Biochemist: What surface does this minibinder cover on its target, a gammaproteobacterial N-acetyltransferase?

The target sequence: MIELRDTVADELATFCEMDRDADTREHITLYSLKEHQREFERADIVYLSIYAASKLAGYFILALDPDSRSVEFRRIVVSAKGSGIGQAAIAAMETYCIERLQRQRIWLDVFESNSRGRHIYQKLGYRQCDNAESDGRNLLLMQKHLGAGVP

The starting binder: MVRELSRGRTFLMEITVSGMSKREQARRAQREVERYLRSQGIRNFRVVRKYGSLHTDPDENIRWFVLVYRLPDGEEVRFWVKARDVDRRR

In silico complex, binder last:
Amino acid sequence: MIELRDTVADELATFCEMDRDADTREHITLYSLKEHQREFERADIVYLSIYAASKLAGYFILALDPDSRSVEFRRIVVSAKGSGIGQAAIAAMETYCIERLQRQRIWLDVFESNSRGRHIYQKLGYRQCDNAESDGRNLLLMQKHLGAGVP
Amino acid sequence: MVRELSRGRTFLMEITVSGMSKREQARRAQREVERYLRSQGIRNFRVVRKYGSLHTDPDENIRWFVLVYRLPDGEEVRFWVKARDVDRRR
Repeated sequence: MIELRDTVADELATFCEMDRDADTREHITLYSLKEHQREFERADIVYLSIYAASKLAGYFILALDPDSRSVEFRRIVVSAKGSGIGQAAIAAMETYCIERLQRQRIWLDVFESNSRGRHIYQKLGYRQCDNAESDGRNLLLMQKHLGAGVP
Repeated sequence: MVRELSRGRTFLMEITVSGMSKREQARRAQREVERYLRSQGIRNFRVVRKYGSLHTDPDENIRWFVLVYRLPDGEEVRFWVKARDVDRRR
């Protein structure tokens, strides 16, 4: 089914290829392989590989916040769009954050204009908590409190 | 006080405020980060991302702010500002 694995350095080149797919590239900042390698080596950055049916299907980038309780959900890339892999992977990643990272809160930003992304995260239990701005464009901050199923 | 959390990329700054609103704390956080950058001899920096308060701390007197700056060499640096309000709930 869906399995998350700690990313290994050899996978980063494949992540670069996934990033450049037409459906993906317009939604993310494109990293070179060198940029992925640099991020991968940071102590506060966690890469997770998404496997579906034992095949690499995408990845996450997470960042560990200095409050020791929160994780920034910085990036998800899934090669097969519309397959339900992304939503299943997010559920698995939330479990990973609790069980492996000992973090009780996930947050993310999403462009205010990205109605689809906002809807998907709301459906997954994320709630708007604040605003941000990036180069003059409005971002919404959304968060989810993790735990024994209490929101 | 400023601590480096990740080599040259992410910093933690702690500030104390008294009776400030969220908006006032955010402006203070930005002023303190920019004062720090100037004290390090860095000019011509630009804030490229500002996050609102990250209301994650169990201590209701603490707010977290995040500011991202572009430096003259093209690198981006991220500041986490932990603001403690000593008069907020008293």

Structural biologist: It covers a largely charged patch of strands and loops. The binder's third strand pairs with target residues Asn131 to Asp135, the following loop lies by target Trp107, and other strands meet the target loop around Pro66. All structures and changes in binding here are predicted, not measured.

Biochemist: Is Arg9Gln + Lys50Met + Tyr51Glu + His55Ile an improvement on the start?

Structural biologist: No, it's a large predicted step backward, with no reliable pose. Binder Tyr51 originally rests against target Trp107, Asp109, Ala132 and Leu141, and hydrogen-bonds to Asp109. Glutamate removes the ring and brings negative charge near that aspartate, a plausible problem, but the substitutions share the blame.

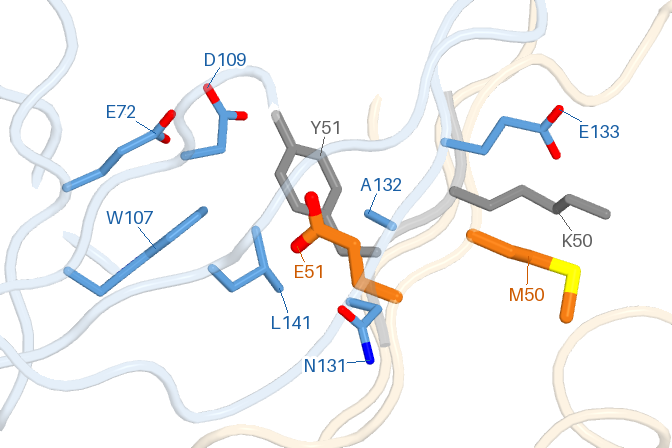
Tyr51Glu and Lys50Met near target Trp107, Asp109, Glu133 and Leu141, with old side chains gray, new ones orange and target residues blue. In every panel, a dashed line is a polar contact in that particular model; only those that persist from model to model count as bonds in the text.

Biochemist: Does Gly52Glu weaken or strengthen the association?

Structural biologist: It weakens it greatly in the prediction, leaving no convincing placement. Binder Gly52 pairs its backbone with target Asn131. Glutamate may crowd that spot, restrict the backbone or repel nearby target Asp130.

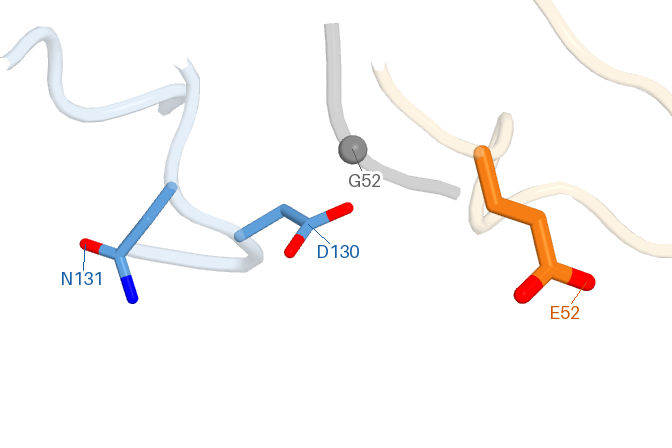
Gly52Glu beside target Asp130 and Asn131.

Biochemist: What does Lys50Glu do to affinity?

Structural biologist: It lowers predicted affinity. The backbone bond to target Glu133 survives, but binder Thr56 loses its hydrogen bond to target Asp67 and its packing against Arg105. An acid may be unwelcome beside this acidic target strand.

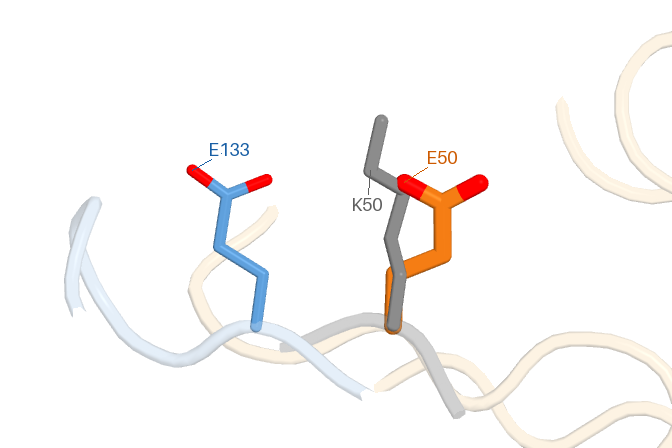
Lys50Glu beside target Glu133.

Biochemist: Does Thr56Pro improve on the start?

Structural biologist: Yes, it's a predicted improvement and becomes the reference. Threonine hydrogen-bonds to target Asp67 and Arg69 and leans on Arg105, whereas proline makes no consistent contact here. The contacts don't explain the gain; perhaps proline stiffens the binder loop in a useful shape.

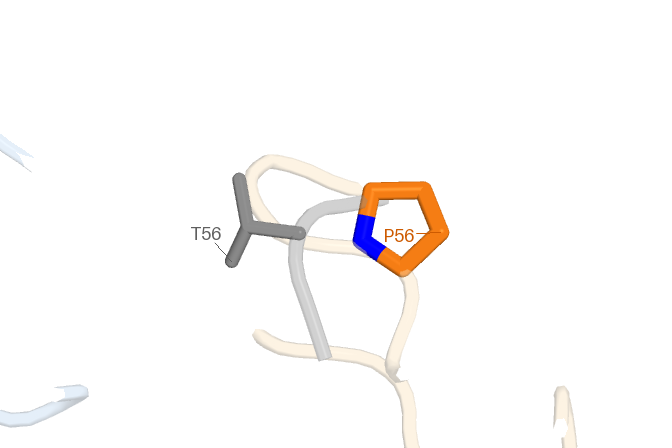
Thr56Pro, with the old binder overlaid on the new pose and no target residue close enough to draw.

Biochemist: Does Leu54Val loosen or tighten the association?

Structural biologist: It does neither in the model, so the reference stays. Leucine touches target Trp107 and Leu141. The shorter valine keeps Trp107, gives up Leu141 and adds a backbone hydrogen bond to Arg105, which binder Pro56 now also touches. The trade appears even.

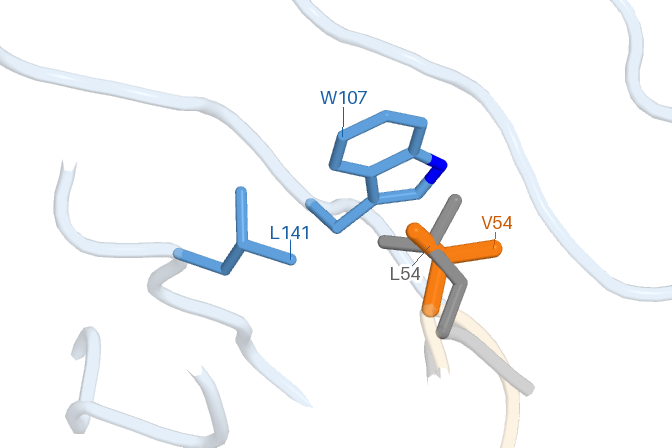
Leu54Val with target Trp107 and Leu141.

Biochemist: How does Ser6Ala + Met20Leu + Leu54Val + Trp80Thr affect affinity?

Structural biologist: It raises computed affinity, and the whole set joins the reference. Binder Ala6 settles against target Asp44, which serine only grazes, while position 20 has no lasting contact either way. Val54 makes the same trade as before, and Thr80 keeps target Pro66 but releases Asp65, which binder His55 now touches. Binder Arg9 loses both a salt bridge to target Glu39 and its closeness to the like-charged Arg42. This design alone can't assign credit.

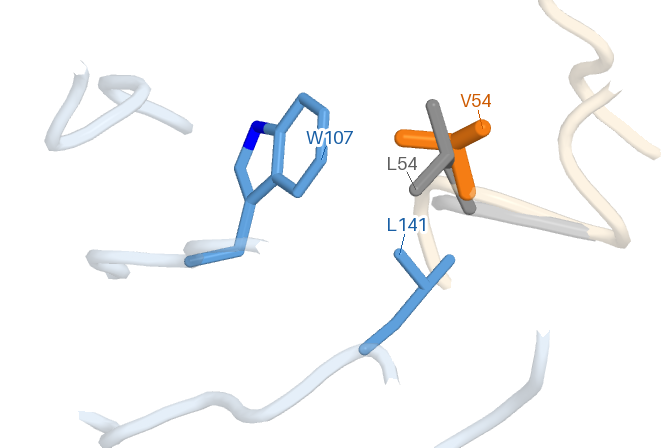
Leu54Val, one of the combined substitutions, with target Trp107 and Leu141.

Biochemist: Is Lys50Tyr better than the reference?

Structural biologist: No, it's predicted to be far worse. The backbone still pairs with target Glu133, and binder Arg9 moves back near target Arg42. That hardly explains so large a loss, but it suggests the lysine side chain matters beyond the backbone pairing.

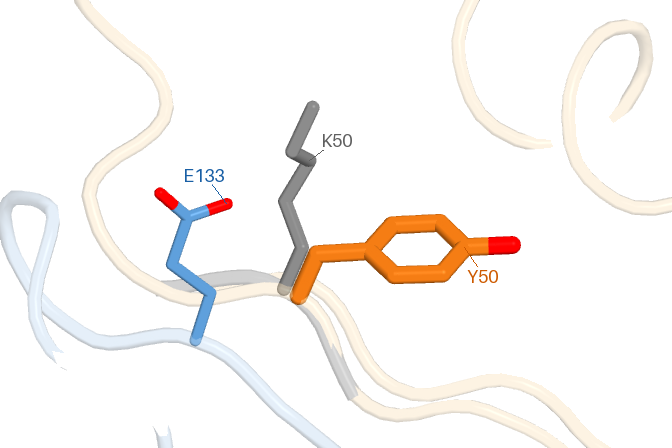
Lys50Tyr beside target Glu133.

Biochemist: Does Arg49Val strengthen or weaken binding?

Structural biologist: It weakens modelled binding. Both side chains lie against target Ser134, so the contacts offer no explanation. Arginine's positive charge may suit the flanking target Glu133 and Asp135.

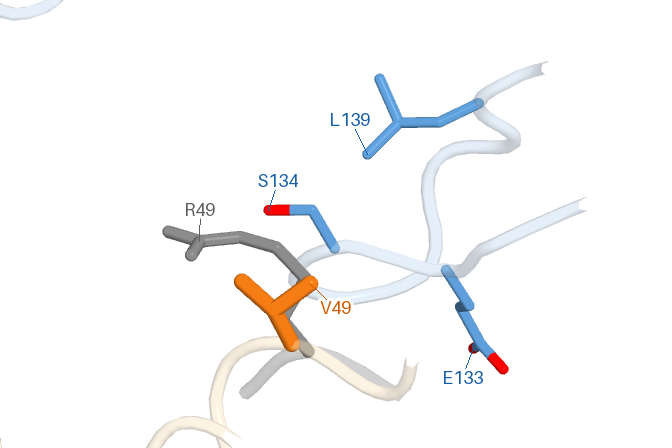
Arg49Val with target Glu133, Ser134 and Leu139.

Biochemist: What happens to affinity with Val54Gln?

Structural biologist: Predicted affinity drops sharply. Glutamine still reaches target Trp107, but the backbone bond to Arg105 goes, and binder His55 leaves target Asp67. Since leucine does well without that backbone bond, the likelier trouble is a polar amide against the tryptophan ring.

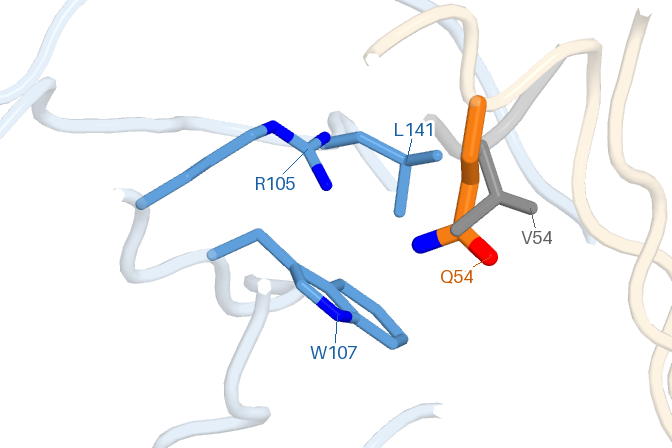
Val54Gln with target Arg105, Trp107 and Leu141.

Biochemist: Is Val54Glu an improvement?

Structural biologist: No, it's a major computed setback, without a dependable pose. Valine's contacts with target Trp107 and Arg105 can no longer be traced. Partly burying a charge is costly, and together with glutamine this points to a hydrophobic preference at binder position 54.

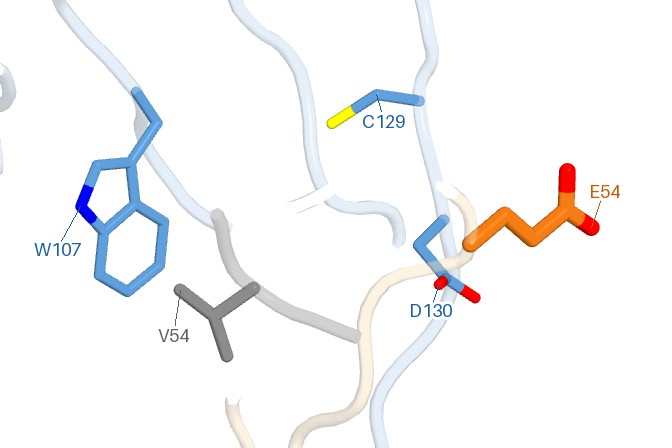
Val54Glu overlaid on the reference pose, with target Trp107, Cys129 and Asp130.

Biochemist: Does Thr80Trp weaken or strengthen the association?

Structural biologist: It weakens the predicted association. Tryptophan touches target Asp65 as well as Pro66, and binder Arg9 comes to rest on target Arg42, so more contact isn't necessarily better. This reversal isolates one of the earlier combined substitutions and supports a contribution from Thr80, perhaps because a smaller residue fits the target loop more easily.

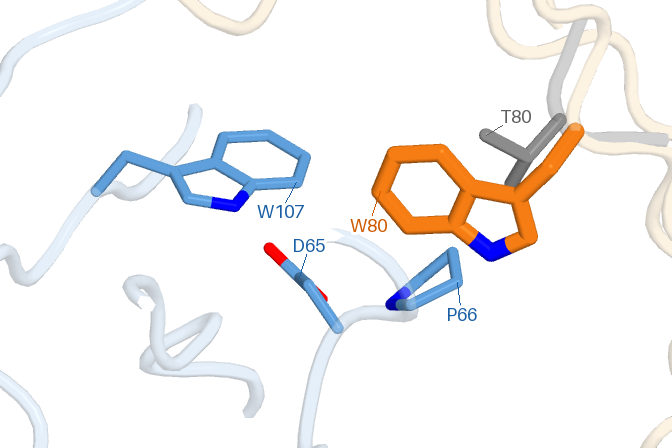
Thr80Trp with target Asp65, Pro66 and Trp107.

Biochemist: What does Lys50Met alone do to affinity?

Structural biologist: It lowers expected affinity a great deal. Methionine merely brushes target Ala132 and Glu133, the backbone bonds from binder positions 50 and 52 disappear, and binder Arg9 approaches target Arg42. Every replacement here removes a positive charge beside an acidic strand. Charge is probably only part of it, though, since glutamate costs less, albeit against an earlier reference.

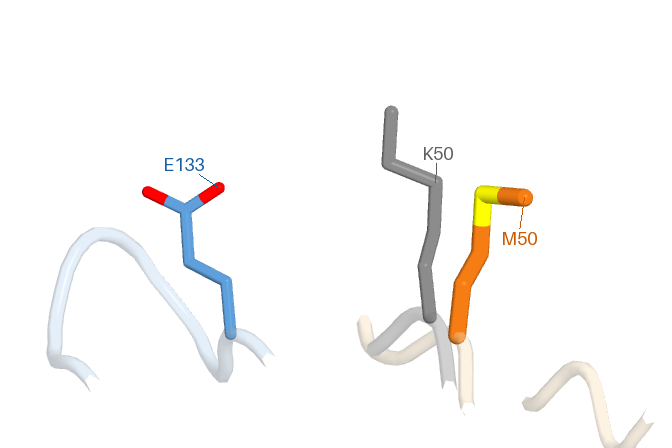
Lys50Met beside target Glu133.

Biochemist: Does Arg78His beat the reference?

Structural biologist: No, it's a big step back in the prediction. Binder Arg78 forms a salt bridge with target Glu72, despite lying near the like-charged Arg74. Histidine, shorter and mostly neutral, loses the bridge and only skims Arg74, while binder Arg9 meets target Arg42. The bridge seems to outweigh the repulsion.

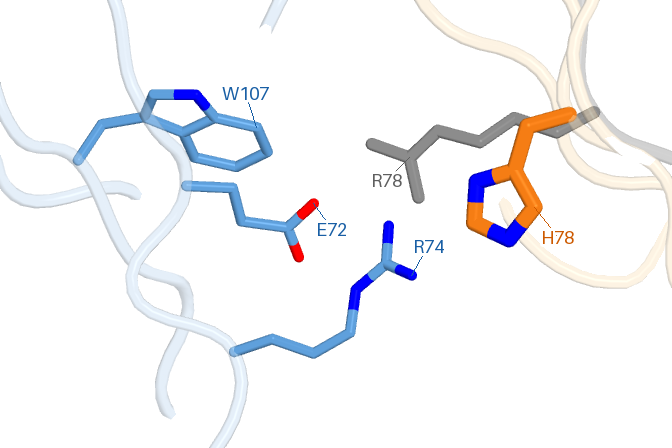
Arg78His with target Glu72, Arg74 and Trp107.

Biochemist: Does Ser53Asn weaken or strengthen binding?

Structural biologist: It strengthens predicted binding and is carried into the reference. Both residues make a backbone hydrogen bond to target Asp130, and binder Pro56 actually loses its contact with target Arg105. The contacts leave the gain unexplained, though asparagine often suits tight turns.

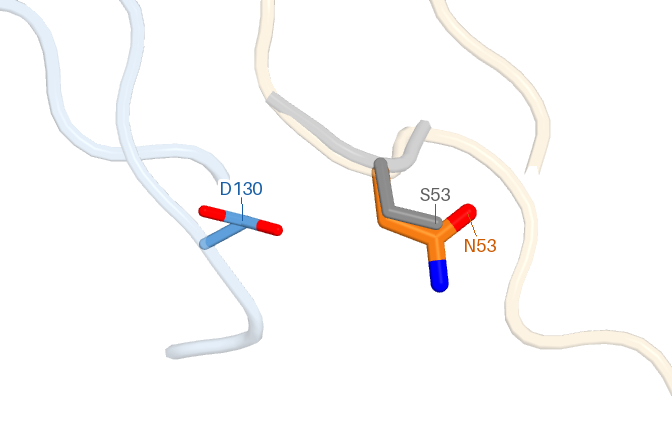
Ser53Asn beside target Asp130.

Biochemist: What does Leu5Ala + Arg49Ala + Tyr51Glu + Arg78Phe do to affinity?

Structural biologist: Computed affinity falls steeply, and no trustworthy pose emerges. The set removes the binder side chains that meet target Pro66, Ser134, the Trp107 patch and Glu72. Other substitutions at 49 and 78 already hurt singly, so Tyr51Glu can't take all the blame.

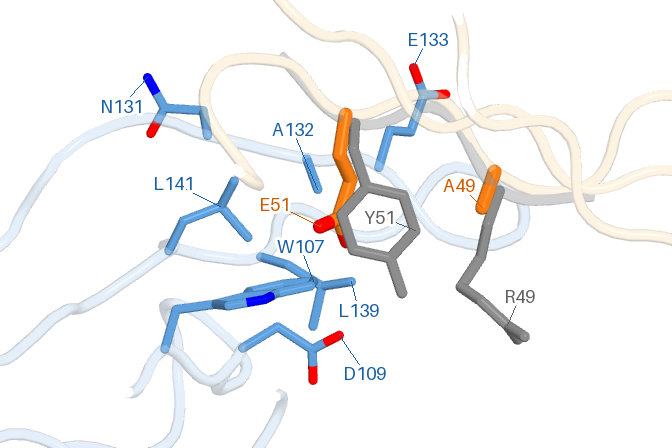
Tyr51Glu and Arg49Ala overlaid on the reference pose, near target Trp107, Asp109, Glu133 and Leu141.

Biochemist: Which design is best overall?

Structural biologist: The one carrying Ser6Ala + Met20Leu + Ser53Asn + Leu54Val + Thr56Pro + Trp80Thr. It is predicted to bind far better than the start, with a confidently modelled interface.

Its sequence: MVRELARGRTFLMEITVSGLSKREQARRAQREVERYLRSQGIRNFRVVRKYGNVHPDPDENIRWFVLVYRLPDGEEVRFTVKARDVDRRR

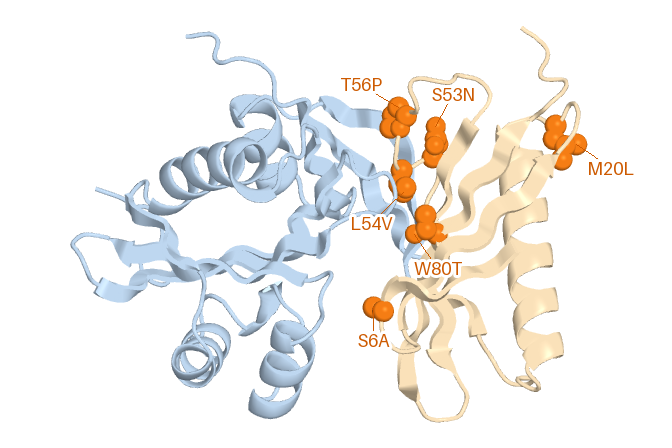
The final complex, with the target pale blue, the binder pale orange and side chains differing from the start as orange spheres.

Biochemist: So what does this target want from a binder?

Structural biologist: The predictions favor a strand whose backbone, at binder positions 48, 50 and 52, pairs with target Asp135, Glu133 and Asn131. They favor keeping Arg49 and Lys50 along that acidic edge, Gly52 at its end, and Arg78 reaching target Glu72. Binder Lys22 and Arg46 also bridge to target Asp130 and Asp135, though neither is varied here.

Against target Trp107, binder position 54 does best with a hydrophobic residue, valine or leucine. Binder Tyr51 looks central too, although it changes only in combinations. Asparagine at 53 and proline at 56 are preferred in the binder loop, possibly for shape, and threonine at 80 suits target Pro66.

The predictions argue against glutamate at binder positions 50, 52 and 54, a polar side chain at 54, tryptophan at 80, and giving up the positive residues at 49, 50 and 78.